A protein surface that mixes nonpolar side chains with acidic ones sets a binder two tasks: covering the greasy patches closely, and giving nearby charges and backbone groups a partner in place of the water they lose. Here the surface is a largely helical site on a bacterial thermonuclease family protein, and the binder is a nanobody (VHH). All structures are computed, and every verdict on binding rests on a prediction about the interface, with nothing measured.

Target sequence: MSSTAPSNSENDLYTYKAKITSVYDGDTVTANVDLGFKTWAHGEKIRLYRINTPEVRGVERPQGLISRDWLREKLMDKEVLIRTVRDKKGKYGRYLAEIFLDGVNINEQLVEEGLAEYKEY

Starting nanobody: EVQLQASGGGFVQPGGSLRLSCAASGATFRNAVMGWFRQAPGKEREFVSAISLGSSGYHYYADSVKGRFTISRDNSKNTVYLQMNSLRAEDTATYYCAWLPVVGRGGEEDYWGQGTQVTVSS

Predicted complex (target, then binder):
Amino acid sequence: MSSTAPSNSENDLYTYKAKITSVYDGDTVTANVDLGFKTWAHGEKIRLYRINTPEVRGVERPQGLISRDWLREKLMDKEVLIRTVRDKKGKYGRYLAEIFLDGVNINEQLVEEGLAEYKEY
Amino acid sequence: EVQLQASGGGFVQPGGSLRLSCAASGATFRNAVMGWFRQAPGKEREFVSAISLGSSGYHYYADSVKGRFTISRDNSKNTVYLQMNSLRAEDTATYYCAWLPVVGRGGEEDYWGQGTQVTVSS
Repeated sequence: MSSTAPSNSENDLYTYKAKITSVYDGDTVTANVDLGFKTWAHGEKIRLYRINTPEVRGVERPQGLISRDWLREKLMDKEVLIRTVRDKKGKYGRYLAEIFLDGVNINEQLVEEGLAEYKEY
Repeated sequence: EVQLQASGGGFVQPGGSLRLSCAASGATFRNAVMGWFRQAPGKEREFVSAISLGSSGYHYYADSVKGRFTISRDNSKNTVYLQMNSLRAEDTATYYCAWLPVVGRGGEEDYWGQGTQVTVSS
């Protein structure tokens, strides 16, 4: 048991272990999400919260492929923590989430590397 | 507005080497990608290599050039280089460098150089 009580903060309430199984572009991945109790949600589409990366088709393709391939090198087949913004899919059938690998926020790292920009709502 | 000057093309025998340069002016040397594309007569333009201008300098290559070409950058000169080794006849093309912003923010667009010819003849 954790040494602390479960937090009511939004960040703690929606955090799951997951394994990344594919990377479509620099801000969209697919994961198998560990829900606990030997229950898994397979093939869940995850949109990286608060960032945009270039599209992998059309005129932005060269930039989009760089962001995608960076993310693939970082995350493919890796076990991560995902922290969803809401515990349900958005209007495009994807969960909005932050992804943490070994304690590093990957959404933020993409921006720091010049591979993504912050998105404002 | 970004201006790109590509140079270093030429005529070389198979197995030879060339080094292409692409100097950029008028741009912030961050939050963008620079890369090389090529187009042979009668073929579509194809990707060759790209490098991020961000702190990581992440780069990658088309499968057809891996192990033979090396992309690099010199931030002090706003220049990207493509070292092309073990050249083959199939590498013959006009090589274009491009400056590609991460996203189209603030009305920024892709910029392309004029191209430099590489001819590998046996």

Residues are numbered sequentially along each chain, without an antibody numbering scheme. Changes are always to the binder, and each variant is built from and compared with the running best. At first that is the starting nanobody, which the modelling cannot place on the target with confidence.

Problem. What happens when L100T+V102N puts polar side chains at two CDR3 positions?

Solution. Predicted binding is reduced. Neither the start nor the variant has a reliable pose, so the cost cannot be traced to a contact. Removing nonpolar surface from the loop is one possible cause. The start remains the running best.

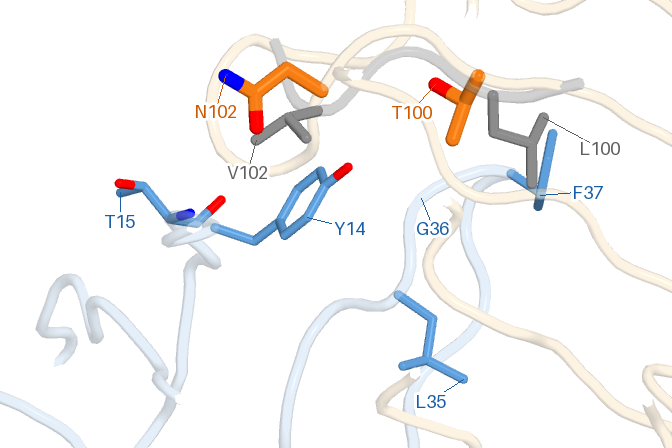
L100T+V102N near target Y14, T15, L35, G36 and F37, with the old binder laid onto the new pose, old side chains gray, new ones orange and target residues blue. Throughout, dashed lines are the polar contacts of just the one model drawn; the discussion ignores those that don't recur across predictions.

Problem. How does S52N+P101T fare, with one change in CDR2 and the other in CDR3?

Solution. The pair is predicted to impair binding and is dropped. Asparagine adds an amide, and replacing proline frees the backbone, but the placement stays uncertain and neither change can be singled out.

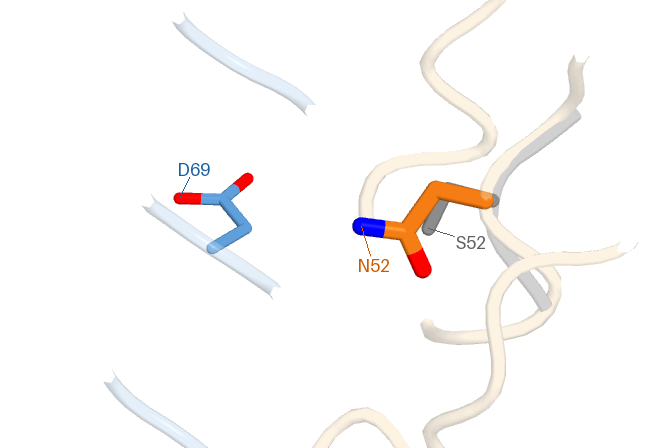
S52N near target D69, with the old binder laid onto the new pose.

Problem. S56N+L100A enlarges a polar side chain in CDR2 and shortens a nonpolar one in CDR3. What is the effect?

Solution. Predicted binding is reduced, and the start is kept. Both variants that give up binder L100 have done worse, but each carries a second change and neither offers trustworthy contacts to explain why.

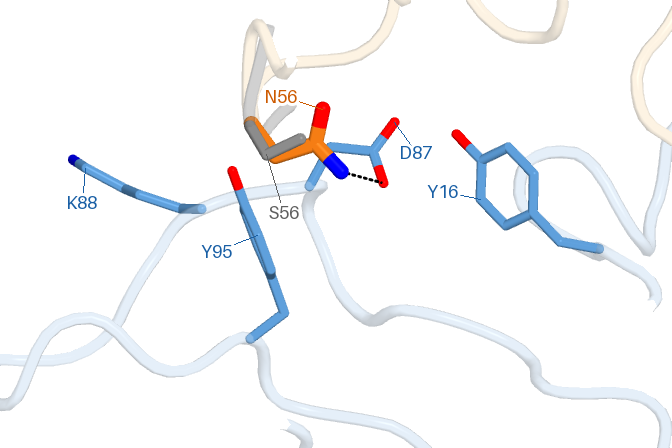
S56N near target Y16, D87, K88 and Y95, with the old binder laid onto the new pose.

Problem. What does A50R+S52N do, bringing a positive charge and an amide to CDR2?

Solution. It is predicted to impair binding, so it is set aside. Arginine could in principle pair with an acidic target residue, but no dependable pose emerges to show such a pairing.

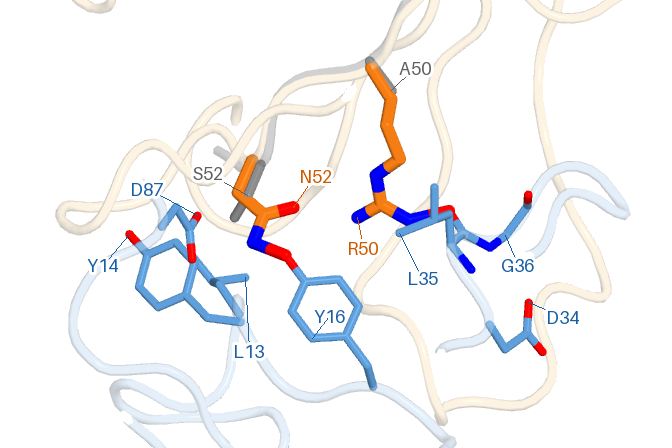
A50R+S52N near target L13, Y14, Y16, D34, L35, G36 and D87, with the old binder laid onto the new pose.

Problem. How does the design respond to I51K, which swaps a nonpolar CDR2 residue for a charged one?

Solution. Predicted binding is essentially unchanged. The nanobody still has no settled position on the target, so this says little about what the site prefers. The change is not kept.

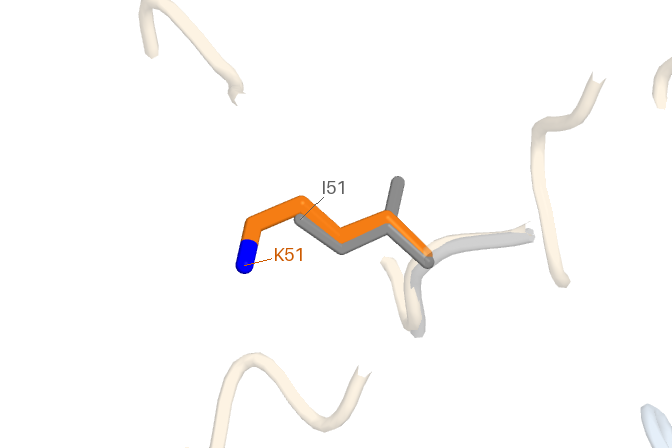
I51K, with the old binder laid onto the new pose and no target residue close enough to draw.

Problem. What follows from S52Y+V102I, an aromatic ring in CDR2 and one extra carbon in CDR3?

Solution. Predicted binding is greatly improved, and a confident pose appears. Binder Y52 rests against target I66, while binder I102 fits against target P54, Q63, I66 and L115. Both larger side chains thus reach I66, plausibly shielding a nonpolar patch from water. They arrive together, so neither can take the credit alone. This variant becomes the running best.

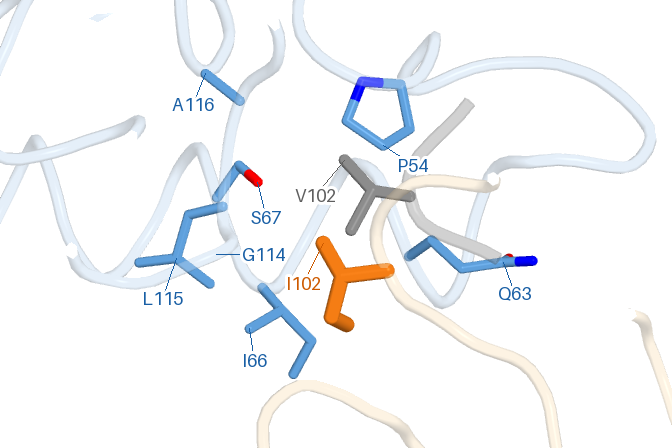
V102I with target P54, Q63, I66, S67, G114, L115 and A116.

Problem. Does R30S, which removes a positive charge from CDR1, make a difference?

Solution. It leaves predicted binding about the same. Neither arginine nor serine here makes a lasting contact with the target, which probably explains the indifference. The running best keeps R30.

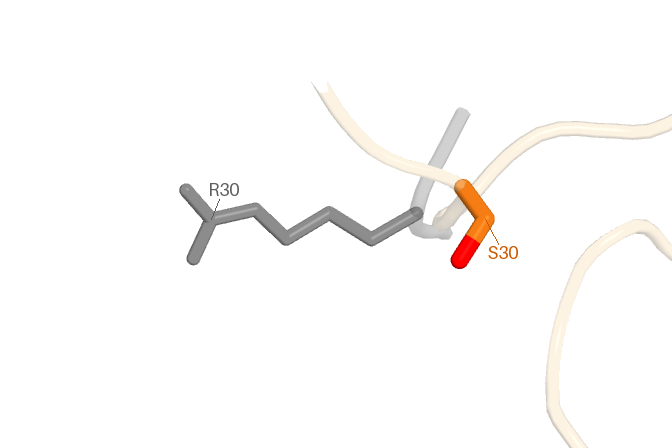
R30S, with no target residue close enough to draw.

Problem. G54R places a long, charged side chain where CDR2 has none. What is the result?

Solution. The change is predicted to improve binding and is carried forward. Glycine had no consistent contact, whereas binder R54 forms a salt bridge with target E113 and a hydrogen bond to its backbone. Arginine's reach and hydrogen-bond donors seem well suited to this acidic helix end. Elsewhere, binder N31 gains a hydrogen bond to the backbone of target G114, binder F37 meets target P62, and binder V103 meets target L115, so some benefit may come from closer seating overall.

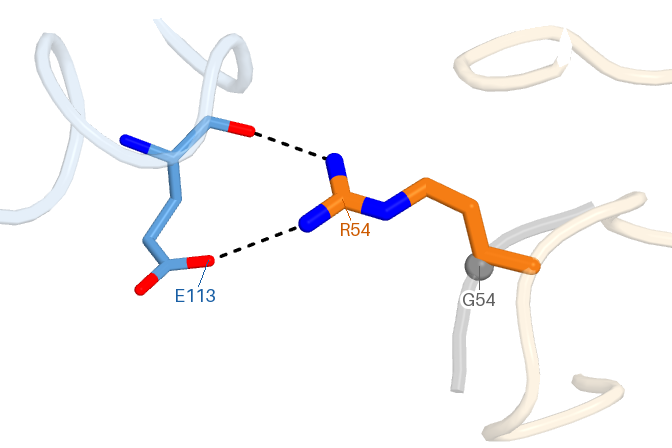
G54R with target E113.

Problem. What comes of F29S+Y58K, which replaces an aromatic residue in both CDR1 and CDR2?

Solution. Predicted binding is improved, giving a new running best. Binder position 29 has no steady hold on the target before or after. Binder Y58 lay against target I66, D69 and E73 and hydrogen-bonded to E73; K58 keeps the I66 contact and forms a salt bridge with E73. Lysine offers both a carbon chain for the nonpolar residue and a charge for the acid, a likely advantage, although an indirect effect of F29S cannot be excluded. In the framework, binder F37 gains target V59 and binder F47 gains target R61, while V103 in CDR3 loses target P54.

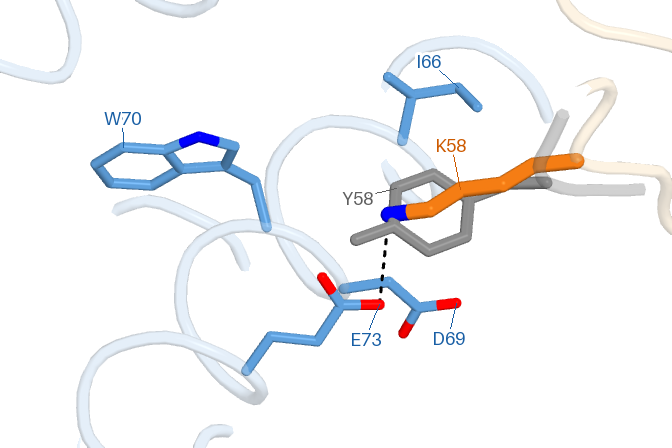
Y58K with target I66, D69, W70 and E73.

Problem. How does Y52E fare, exchanging the CDR2 ring for a carboxylate?

Solution. Predicted binding is reduced, and Y52 stays. Glutamate still touches target I66, but binder K58 loses I66 and binder I102 loses target Q63. New contacts from binder N31, R54 and R105 to target G114, L115 and E117, respectively, do not make up the difference. A charged group is probably a poorer cover for I66 than a broad ring.

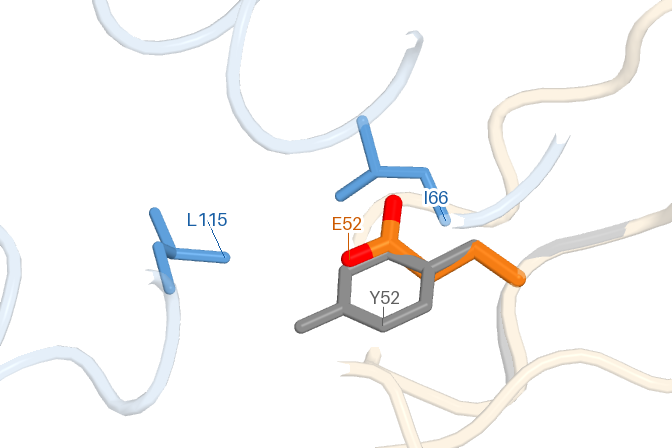
Y52E with target I66 and L115.

Problem. What happens with Y52E+R105E, which combines that change with a charge reversal in CDR3?

Solution. The pair is predicted to impair binding severely and is discarded. The losses at binder K58 and I102 recur. In addition, binder R105 had donated a hydrogen bond to the backbone of target V111, which a glutamate side chain cannot do, and E105 only grazes target E117. Since Y52E alone costs less, R105E appears to add a penalty, plausibly through the missing bond and a negative charge among acidic neighbours.

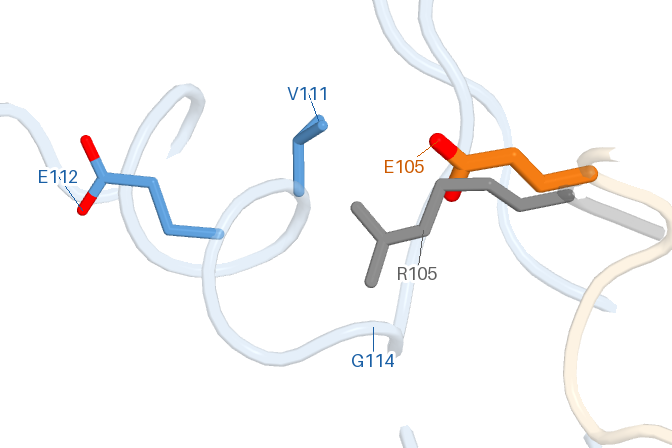
R105E with target V111, E112 and G114.

Problem. What is the effect of P101L on its own, in the middle of CDR3?

Solution. Predicted binding is sharply reduced, so proline is retained. Either residue only brushes target Q63, and direct contact does not explain the drop. Binder I102 and V103 gain target P54, but binder N31 loses its bond to target G114, and binder V33 and F37 lose target P62 and V59, respectively. Proline may hold the loop in a shape that lets the rest of the interface seat.

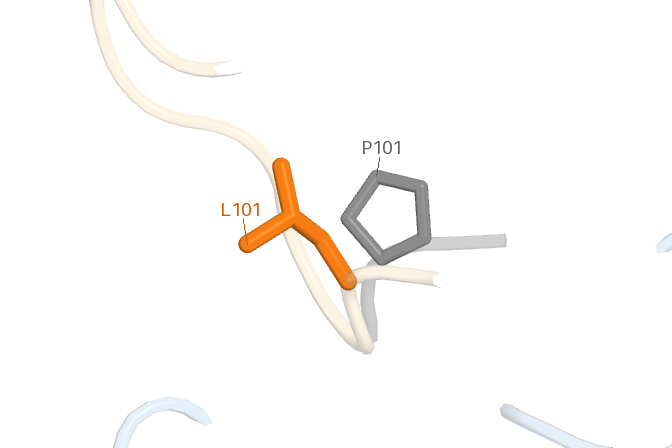
P101L, with no target residue close enough to draw.

Problem. A50V+Y52V puts valine at two CDR2 positions. How does it compare?

Solution. This variant is predicted to impair binding and is not adopted. Binder position 50 still meets target P62, and position 52 still meets target I66. Binder N31 gains packing against target G114, but binder V33 loses P62, binder K58 loses I66, and binder Y60 loses its hydrogen bond to the backbone of target L65. Valine may be too bulky at 50, too small at 52, or both.

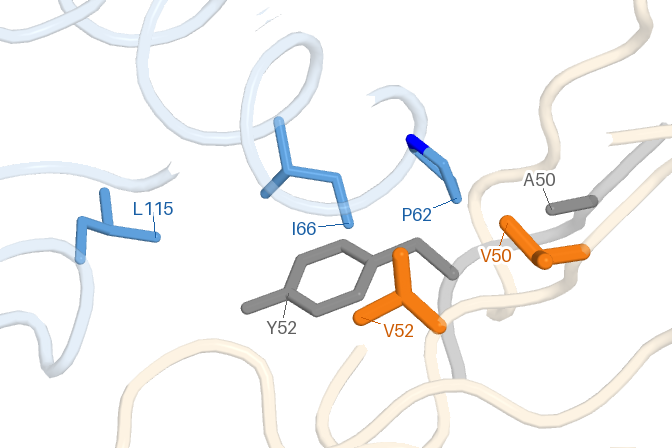
A50V+Y52V with target P62, I66 and L115.

Problem. What does R54W+L100T do, with a large ring in CDR2 and a small polar residue in CDR3?

Solution. Predicted binding is greatly reduced, and the pose is no longer reliable. The variant gives up both the arginine that bonded to the backbone of target E113 and the leucine that lay against target Q63. Either loss could matter, and their shares cannot be separated. The running best stands.

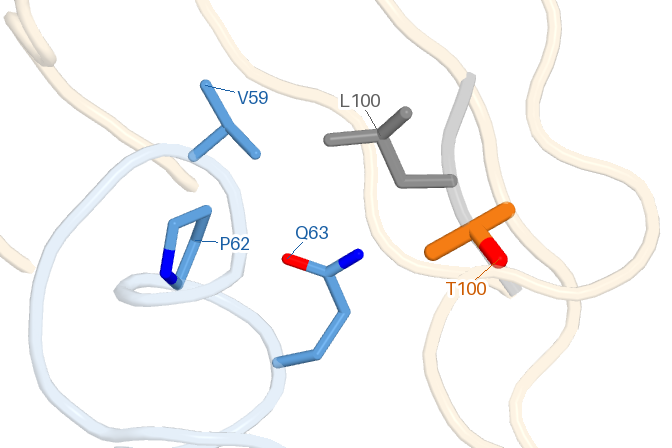
L100T near target V59, P62 and Q63, with the variant laid onto the earlier design's pose.

Problem. How does V103E, an acid in place of a nonpolar CDR3 residue, affect the design?

Solution. It is predicted to impair binding strongly and is rejected. Binder V103 lay along target G114, L115, A116 and E117. Glutamate keeps only G114 and E117, and brings its negative charge close to that of E117. Lost packing and repulsion together are the likely cause, and a new contact between binder K58 and target D69 does not offset them.

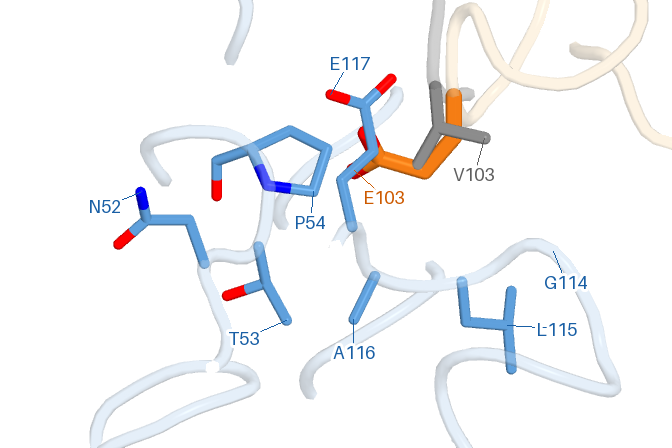
V103E with target N52, T53, P54, G114, L115, A116 and E117.

The best design overall carries F29S+S52Y+G54R+Y58K+V102I. Its modelled interface is confident, and its predicted binding is greatly improved over the start.

Final nanobody: EVQLQASGGGFVQPGGSLRLSCAASGATSRNAVMGWFRQAPGKEREFVSAIYLRSSGKHYYADSVKGRFTISRDNSKNTVYLQMNSLRAEDTATYYCAWLPIVGRGGEEDYWGQGTQVTVSS

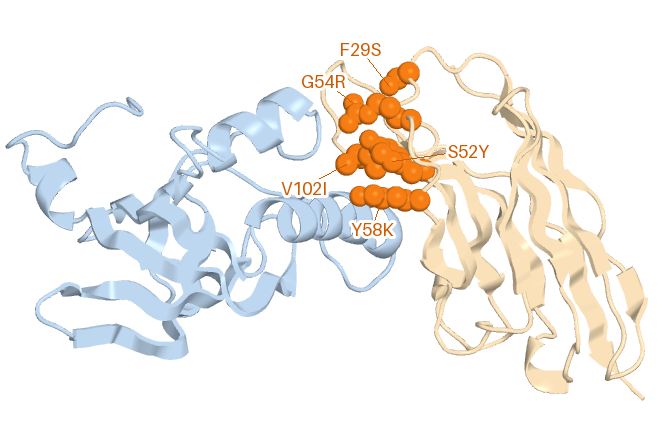
The whole final complex, with the target pale blue, the binder pale orange and side chains that differ from the start as orange spheres.

The predictions favor nonpolar cover for target P62, Q63, I66 and L115. That means a broad aromatic side chain at binder position 52, aliphatic ones at 100, 102 and 103, and V33, F37, F47 and A50 gathered around target P62. Proline at binder position 101 is preferred, apparently for loop shape.

Around this core, they favor positive side chains and hydrogen-bond donors. Binder K58 pairs with target E73, and binder R54 and R105 reach the backbone of target E113 and V111; in the final model, R54 shows that hydrogen bond without its earlier salt bridge. Binder Y60 bonds to target D69 and the L65 backbone, binder N31 to the backbone of target G114, and the backbone of binder G104 to target E117.

The predictions argue against acids at binder positions 52, 103 and probably 105, and against trading P101 for leucine. Shrinking Y52 or L100 also looks unfavorable, although that evidence comes only from paired changes.